Client: The target is the bifunctional leucine-rich repeat domain superfamily/leucine-rich repeat/U2 small nuclear ribonucleoprotein A from Babesia duncani.

Target sequence: MKLTLEIISQARQFLDPTGNRTISLRATKDQYDTIDLSGNNIVKLENFPILPGLKTLIVANNKIAKIGADLADNLPNLTSIVLSGNSISKFADLEPIFRLEHLERLAILDNPVVALEDFYYKVIYNKPCLRYMNFAKVSANDVKAANQLFNMAH

Starting nanobody, numbered sequentially along the chain: EVQLVESGGGLVQPGGSLRLSCAASGVTSGNYMQGWFRQAPGKGREFVATHSTLFGSERTNYADSVKGRFTISRDNAGNSVYLQMNSLRAEDTAVYYCLFLVYPPGSRYGYEKYWGQGTQVTVSS

The two are predicted to dock like this:
């Protein structure tokens, strides 16, 4: 699947209206479509067209504080997302990520939200199918620990 | 062992100012995020401000409720972090916690997190 001109135009409008920036785009013939928008001053992750073939989204080193509620509707088959180096500070702002039905990999280093109490296990509790977080494997014991921590609290 | 000591809390009138300090010991050179979180009675710990030098980028973040009133800073060595709090309001009353978050290779969570014991800030007439 290719990135469309509409996405490029909307990304450029959010990041730099004067037009002097670099967008890293990846489309491959090997069944992986990747969009890399790292380093682009994005403040809200939104306005994707419907991209059913997109598997990987890299948005590292932006200023993302909010994620659009329609992310999973627009990127229904996303398996990997890189949010490292952003400004997400509230756990509730990750809810659109948890609606990604096929999500296997989440990287979210260097966001204020990771300092919140029990963040690692709270993510796993909300997304127990996750296979990797911050490039470390999520184990069956991690899923068990998350369930023990949050099922007993409720 | 990393230890964090906060200071500078106290009682202040609305509209006043305080400067919080956090001194770290046992920290080695590395990539880190430093900052301040706060906890009011009966509430969870909430984000106030962070400063990060990770991954070749310098990044400062503020909670919306404190933008324009609070300023995070650090010394050149990065072993102390400060929070200048101006135009204080009653809703800023909380225990303020210093955060030091390190991203060592091979960490189980991708990071190691250290908290101070907290310093009380009370804004009251």
């Amino acid at each position: 699947m290719k990135l469309t001109l509409e996405i490029i135009s909307q990304a450029r409008q959010f990041l730099d209206p004067t037009g002097n920036r670099t967008i890293s785009l990846r489309a491959t013939k090997d069944q992986y479509d990747t969009i890399d928008l790292s380093g682009n001053n994005i403040v809200k992750l939104e306005n994707f067209p419907i991209l059913p073939g997109l598997k990987t989204l890299i948005v590292a080193n932006n200023k993302i504080a909010k994620i659009g509620a329609d992310l999973a509707d627009n990127l229904p088959n996303l398996t990997s997302i890189v949010l490292s180096g952003n400004s997400i500070s509230k756990f509730a702002d990750l809810e659109p990520i948890f609606r990604l039905e096929h999500l296997e990999r989440l990287a979210i280093l260097d966001n204020p939200v990771v300092a919140l109490e029990d963040f690692y296990y709270k993510v796993i509790y909300n997304k127990p199918c996750l296979r990797y977080m911050n490039f470390a494997k999520v184990s069956a014991n991690d899923v068990k620990a998350a369930n023990q921590l949050f099922n007993m609290a409720h | 062992e990393v230890q964090l000591v906060e200071s500078g809390g106290g009682l202040v009138q609305p509209g006043g100012s305080l400067r919080l300090s956090c001194a770290a010991s046992g920290v080695t050179s590395g990539n880190y995020m430093q900052g301040w979180f706060r906890q009011a009675p009966g509430k969870g710990r909430e984000f106030v401000a962070t400063h990060s030098t990770l991954f070749g980028s310098e990044r400062t973040n503020y909670a919306d409720s404190v933008k324009g009133r609070f300023t995070i800073s650090r010394d050149n060595a990065g072993n102390s972090v400060y929070l200048q709090m101006n135009s204080l309001r009653a809703e800023d009353t909380a225990v303020y916690y210093c955060l030091f978050l390190v991203y060592p290779p091979g960490s189980r969570y991708g990071y190691e997190k250290y908290w101070g014991q907290g310093t009380q800030v009370t804004v009251s007439s």

Consultant: The structures and outcomes here are predicted rather than measured, and real binding may differ.

Client: How do Leu54→Thr in CDR2 and Tyr111→Trp in CDR3 affect the nanobody?

Consultant: This mutant probably underperforms the parent. Thr54 still touches the target's Asp110 and adds a hydrogen bond to its Asn61. Trp111 reaches more target residues but loses tyrosine's hydrogen bond to the target's Val114 backbone, and the binder's Tyr109 loses its backbone bond to Asn134. The extra packing may not repay those losses.

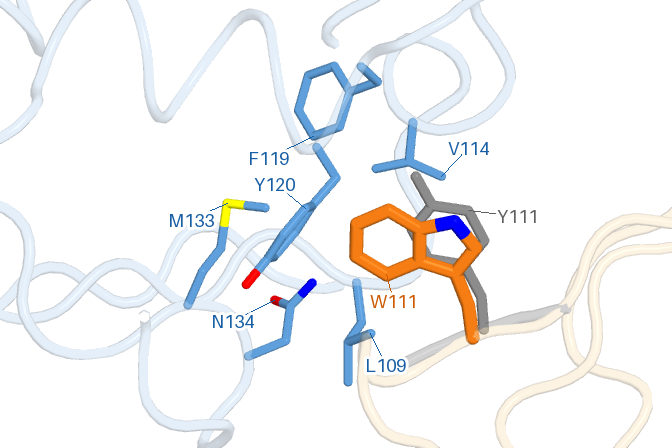
Tyr111→Trp near the target's Leu109, Val114, Phe119 and Asn134, with the old side chain gray, the new one orange and target residues blue. Throughout, dashed lines are the polar contacts of just the one model drawn; the text goes by what most predictions agree on, which may be fewer bonds.

Client: Are Met33→Pro in CDR1 and Arg59→His in CDR2 likely to harm binding?

Consultant: Yes, likely very harmful, and no reliable pose emerges. In the parent, Met33 rests against the target's Asn111 and Pro112, while Arg59 forms a salt bridge with its Asp110 and hydrogen bonds to its Asn61 and Gly85 backbone. Histidine is shorter and mostly uncharged, and proline constrains the backbone, so either could be responsible.

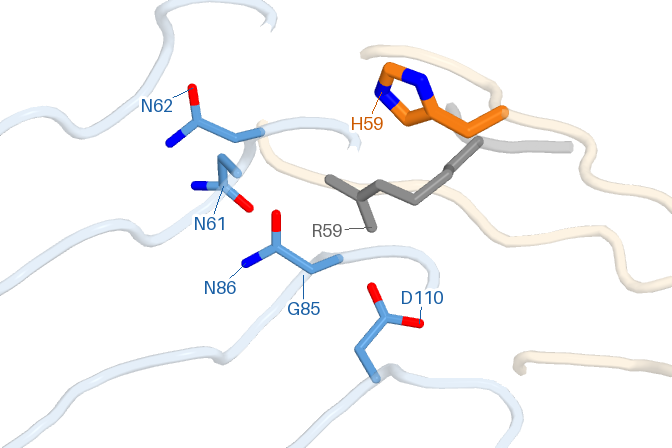
Arg59→His, laid onto the parent's pose, near the target's Asn61, Gly85 and Asp110.

Client: Would Met33→Val with Tyr103→Trp in CDR3 tighten or loosen the grip?

Consultant: Loosen it greatly, by prediction, leaving the placement uncertain. The parent's Tyr103 lies against the target's Leu109 and Asp110, hydrogen bonding to the latter's backbone. Tryptophan may be too bulky there, or valine too short to replace methionine.

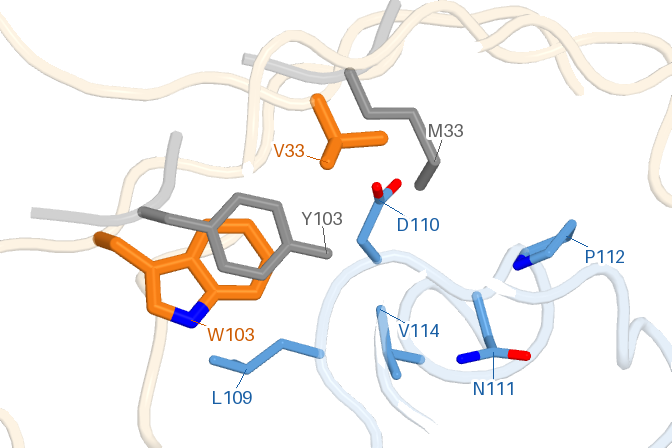
Tyr103→Trp and Met33→Val near the target's Leu109, Asp110, Asn111 and Pro112.

Client: Is Gly110→Met with Tyr111→Trp, both in CDR3, an upgrade?

Consultant: No, it's a large predicted downgrade, without a trustworthy pose. The parent's Gly110 only grazes the target's Leu109 and Asn134. Trp111 now features in two poorer mutants, which suggests tyrosine suits that position, though methionine's share is unknown.

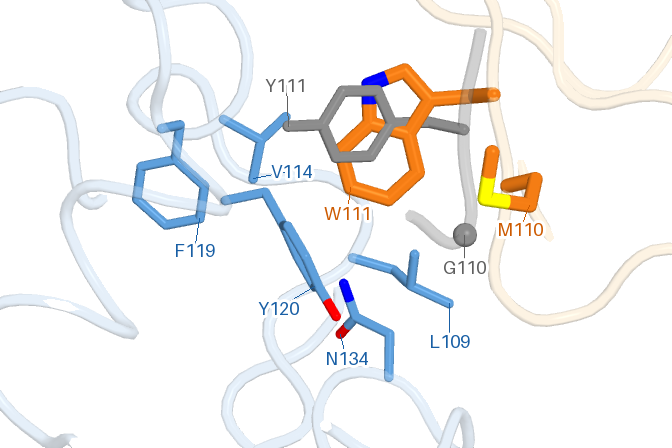
Tyr111→Trp and Gly110→Met near the target's Leu109, Val114 and Asn134.

Client: Does the CDR2 mutant with Ser52→Asp and Leu54→Trp bind more tightly?

Consultant: No, predicted binding is far weaker, and the pose is unresolved. The parent's Ser52 hydrogen bonds to the target's Asp110, so aspartate would put two negative charges together. Tryptophan might also crowd the spot where Leu54 meets that residue.

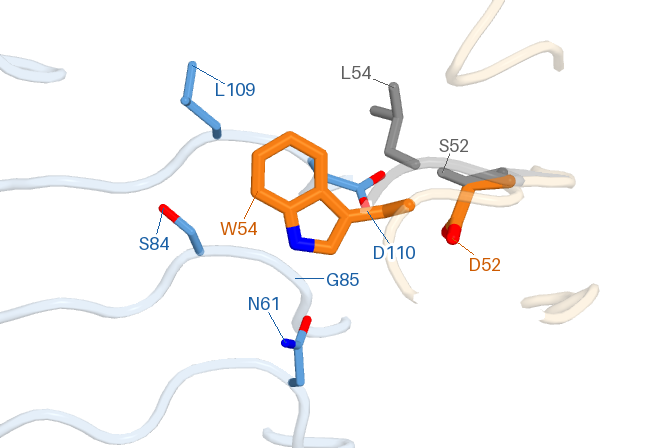
Leu54→Trp and Ser52→Asp, laid onto the parent's pose, near the target's Leu109 and Asp110.

Client: In the model, do Leu101→Tyr and Tyr109→Trp in CDR3 tighten or loosen the complex?

Consultant: They loosen the modelled complex considerably. Tyr101 touches the target's Val114 and Ala115, as leucine does. Trp109 spreads over more of the target and trades a hydrogen bond to its Tyr121 for one to its Asp142. However, the binder's Arg108 loses its bond to Tyr121, and its Tyr111 lets go of Val114. The larger rings may displace their neighbours.

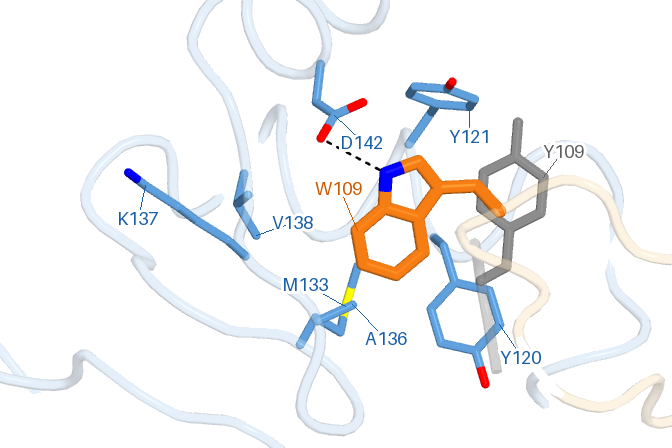
Tyr109→Trp near the target's Tyr120, Tyr121, Met133 and Asp142.

Client: How does Leu54→Tyr with Arg59→Tyr compare with the parent?

Consultant: It probably underperforms by a wide margin, with no dependable pose. Both original residues contact the target's Asp110. A neutral tyrosine cannot replace Arg59's salt bridge, a plausible cause, although the two mutations aren't separated.

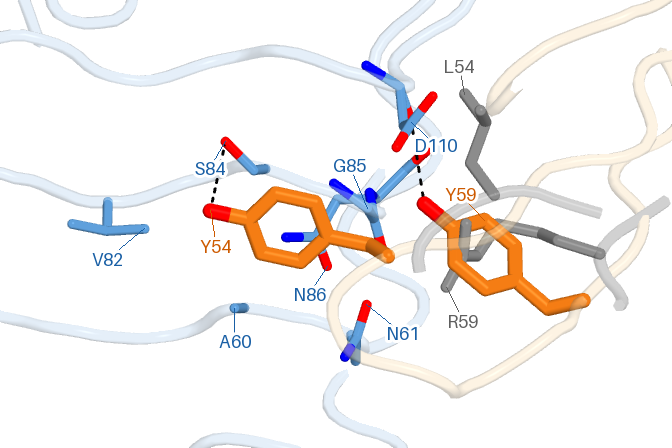
Arg59→Tyr and Leu54→Tyr near the target's Asn61, Gly85 and Asp110.

Client: Are Tyr103→Phe and Arg108→Pro in CDR3 likely to be harmful?

Consultant: Yes, likely severely so, and the binder can't be placed with confidence. Phenylalanine keeps the ring but drops the hydroxyl. Proline cannot make Arg108's hydrogen bond to the target's Tyr121 or salt bridge with its Asp142, and it may also distort the loop.

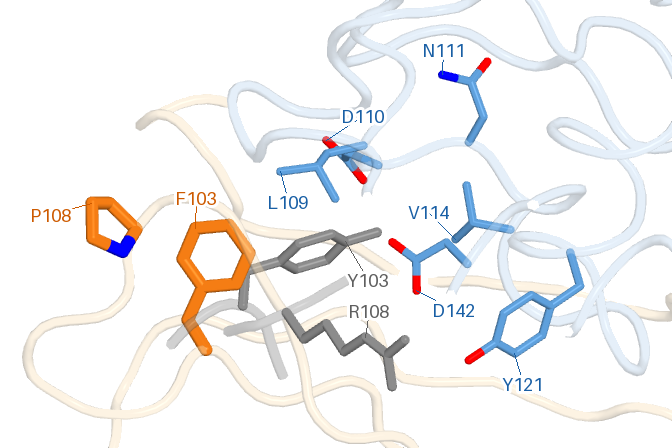
Tyr103→Phe and Arg108→Pro near the target's Leu109, Asp110, Tyr121 and Asp142.

Client: Would Phe55→Met in CDR2 with Tyr109→Leu tighten or loosen the grip?

Consultant: Neither, likely, so the parent stays. Met55 settles against the target's Ser84 and Asp110, where phenylalanine hardly makes contact, and the binder's Arg59 gains a bond to the target's Asn62 backbone. Leu109 of the binder keeps only the packing on the target's Tyr120. Either gains offset losses, or Tyr109's hydrogen bonds matter little.

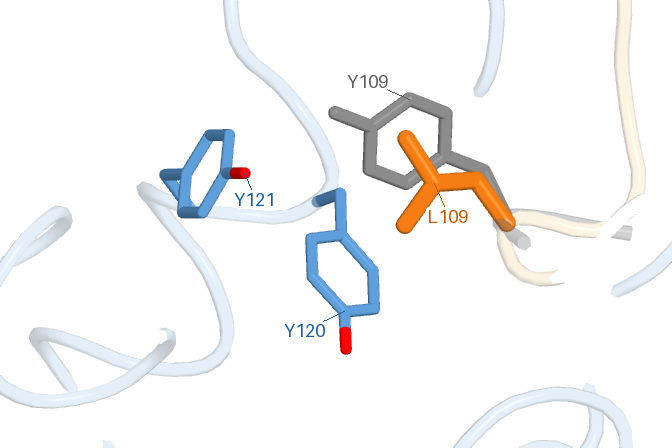
Tyr109→Leu near the target's Tyr120 and Tyr121.

Client: Is Thr50→Asn in CDR2 with Tyr103→Leu an upgrade?

Consultant: No, it's a steep predicted downgrade, with no convincing pose. The parent's Thr50 sits against the target's Pro112, which may suit the more polar asparagine poorly. Leucine also lacks the flat ring that Tyr103 lays on the target's Leu109 and Asp110.

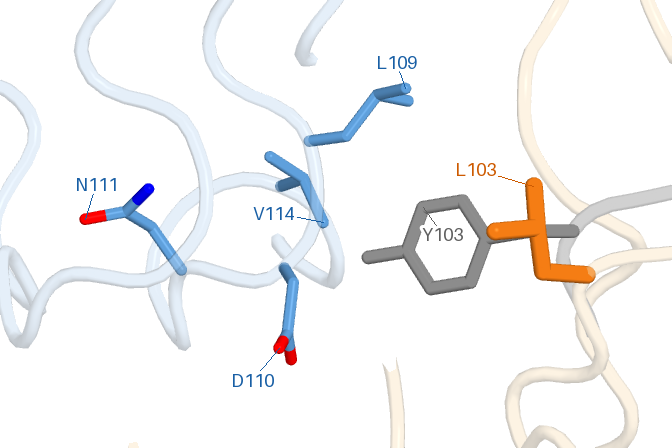
Tyr103→Leu near the target's Leu109, Asp110 and Val114.

Client: Does the mutant with Arg59→Gln and Arg108→Asn bind more tightly?

Consultant: No, binding is expected to be much weaker. Gln59 hydrogen bonds to the target's backbone at Asn62 and Gly85 but has no salt bridge with Asp110. Asn108 loses the target's Tyr121 and Asp142, and the binder's Tyr103 and Tyr109 each shed a contact. All three replacements of Arg59 fare badly, suggesting its charge matters, though each comes with another mutation.

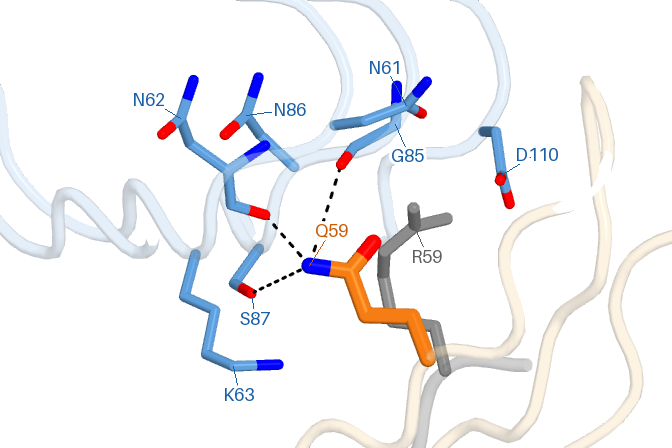
Arg59→Gln near the target's Asn62, Gly85 and Asp110.

Client: In the model, do Leu54→Tyr and Gly110→Phe tighten or loosen the complex?

Consultant: They tighten the modelled complex, and this mutant becomes the parent. Tyr54 covers the target's Leu109 as well as Asp110, and Phe110 reaches its Ala136. The binder's Tyr109 and Tyr111 gain packing, while its Tyr103 loses some and Arg108 gives up both Tyr121 and Asp142. Those Arg108 contacts appear dispensable, and Tyr54's success here points to Arg59→Tyr as the earlier problem.

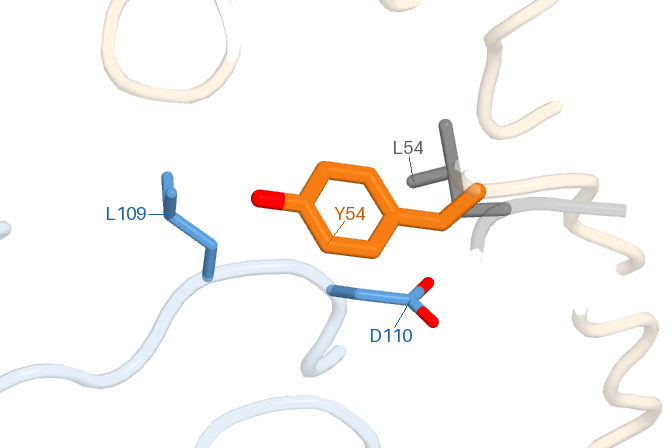
Leu54→Tyr near the target's Leu109 and Asp110.

Client: How does Gly30→Ser in CDR1 with Tyr109→Gly compare with this parent?

Consultant: It probably outperforms it, and both mutations carry forward. Neither residue at binder position 30 touches the target consistently. The parent's Tyr109 now lies against the target's Asn134 and Phe135, whereas glycine only brushes its Leu109 and Asn134. The contacts don't explain the gain, though glycine might let the loop settle more easily.

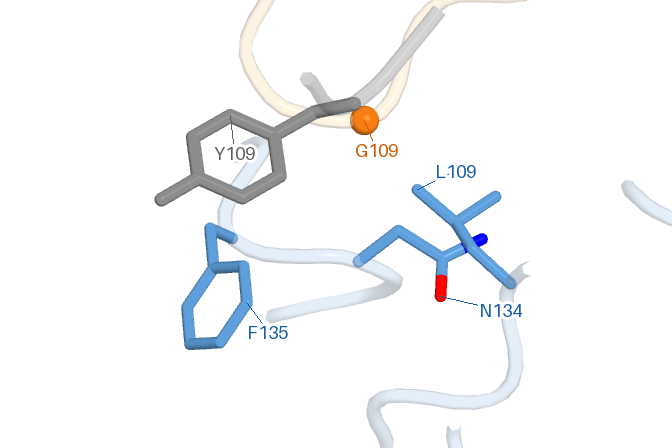
Tyr109→Gly near the target's Leu109, Asn134 and Phe135.

Client: Are Leu99→Ile and Tyr103→Ser in CDR3 likely to be harmful?

Consultant: Yes, likely very harmful. Ile99 nearly loses leucine's contact with the target's Ala115, and Ser103 makes no lasting contact. The binder's Met33 leaves the target's Pro112, and its Tyr111 switches its hydrogen bond from the Val114 backbone to that of Asp110. Although the binder's Phe110 gains Tyr120, removing the ring may unsettle the interface.

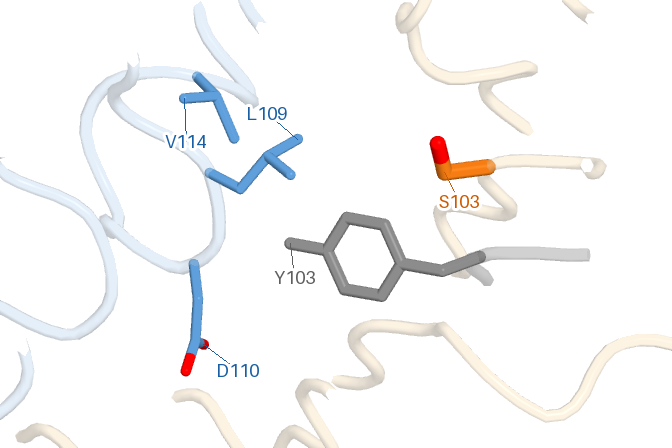
Tyr103→Ser near the target's Leu109, Asp110 and Val114.

Client: Would Tyr103→Phe with Ser107→Gly in CDR3 tighten or loosen the grip?

Consultant: Tighten it, by prediction, making this the new parent. Phe103 gives up the hydrogen bond but lies against both Leu109 and Asp110 of the target. Gly107 skims the target where serine has no stable contact, and the binder's Leu101, Pro104 and Arg108 gain packing on Val114, Leu109 and Phe135 respectively. The ring seems to matter more than the hydroxyl, so Phe103's earlier poor showing may reflect Arg108→Pro or the different parent.

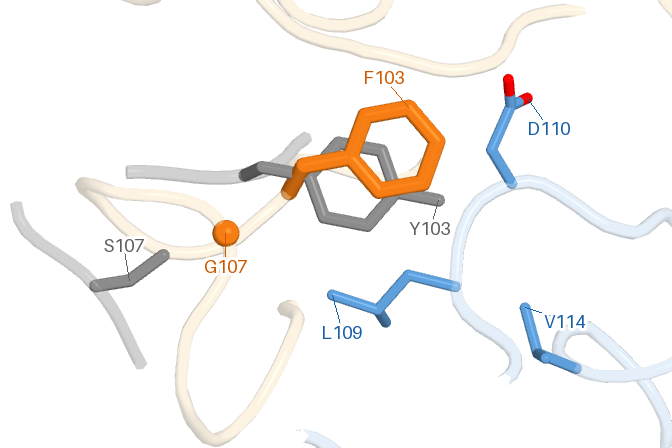
Tyr103→Phe and Ser107→Gly, with the target's Leu109, Asp110 and Val114.

Client: Is Tyr54→Phe with Ser57→Phe, both in CDR2, an upgrade?

Consultant: No, it's a major predicted downgrade. Phe54 keeps tyrosine's contacts with the target's Leu109 and Asp110, and Phe57 presses on its Asn61, which serine scarcely reaches. These contacts don't account for the drop; either the missing hydroxyl or the added bulk could.

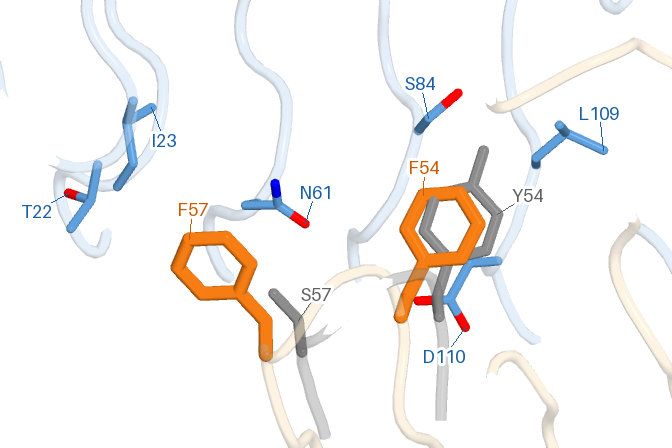
Tyr54→Phe and Ser57→Phe near the target's Asn61, Ser84, Leu109 and Asp110.

Client: Which design comes out best?

Consultant: The one carrying Gly30→Ser, Leu54→Tyr, Tyr103→Phe, Ser107→Gly, Tyr109→Gly and Gly110→Phe. It is predicted to bind far better than the starting nanobody, with a confidently modelled interface. The mutations arrive in pairs, so none earns sole credit.

Its sequence is: EVQLVESGGGLVQPGGSLRLSCAASGVTSSNYMQGWFRQAPGKGREFVATHSTYFGSERTNYADSVKGRFTISRDNAGNSVYLQMNSLRAEDTAVYYCLFLVFPPGGRGFYEKYWGQGTQVTVSS

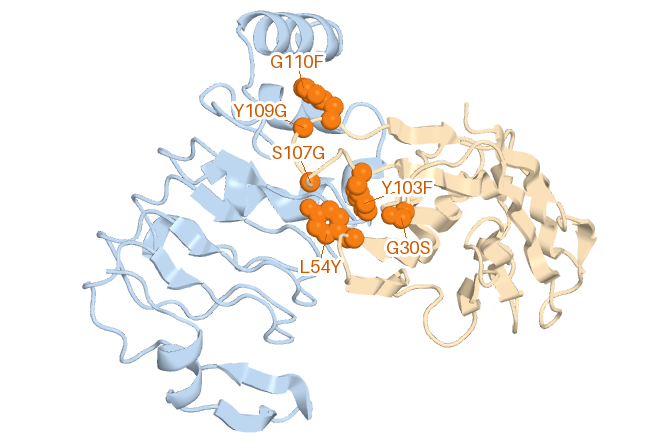
The final complex, with the target pale blue, the binder pale orange and side chains that differ from the start as orange spheres.

Client: So what does this target want from a binder?

Consultant: The predictions favor surrounding the target's Asp110 with a positive Arg59 and a small hydrogen-bonding Ser52, while the rings of Tyr54 and Phe103 cover it and neighbouring Leu109. The target's stretch from Pro112 to Leu116 takes hydrophobic packing from the binder's Met33, Leu99 and Leu101 and framework Phe37, Phe47 and Trp115. Hydrogen bonds complete that face, from the binder's Tyr111 and Lys113 to the target's backbone and from the binder's Asn61 to the target's Ser87.

In CDR3, they favor glycine at 107 and 109, with Gly109 bonding backbone to backbone with the target's Asn134, and Phe110 resting on its Tyr120.

With the caveat that every mutation has a partner, they argue against replacing Arg59 or Met33, placing an acid beside the target's Asp110, or removing the ring at binder position 103. They also disfavor proline at 108, phenylalanine at both 54 and 57, and tryptophan at 54, 103, 109 or 111, even where it touches more of the target.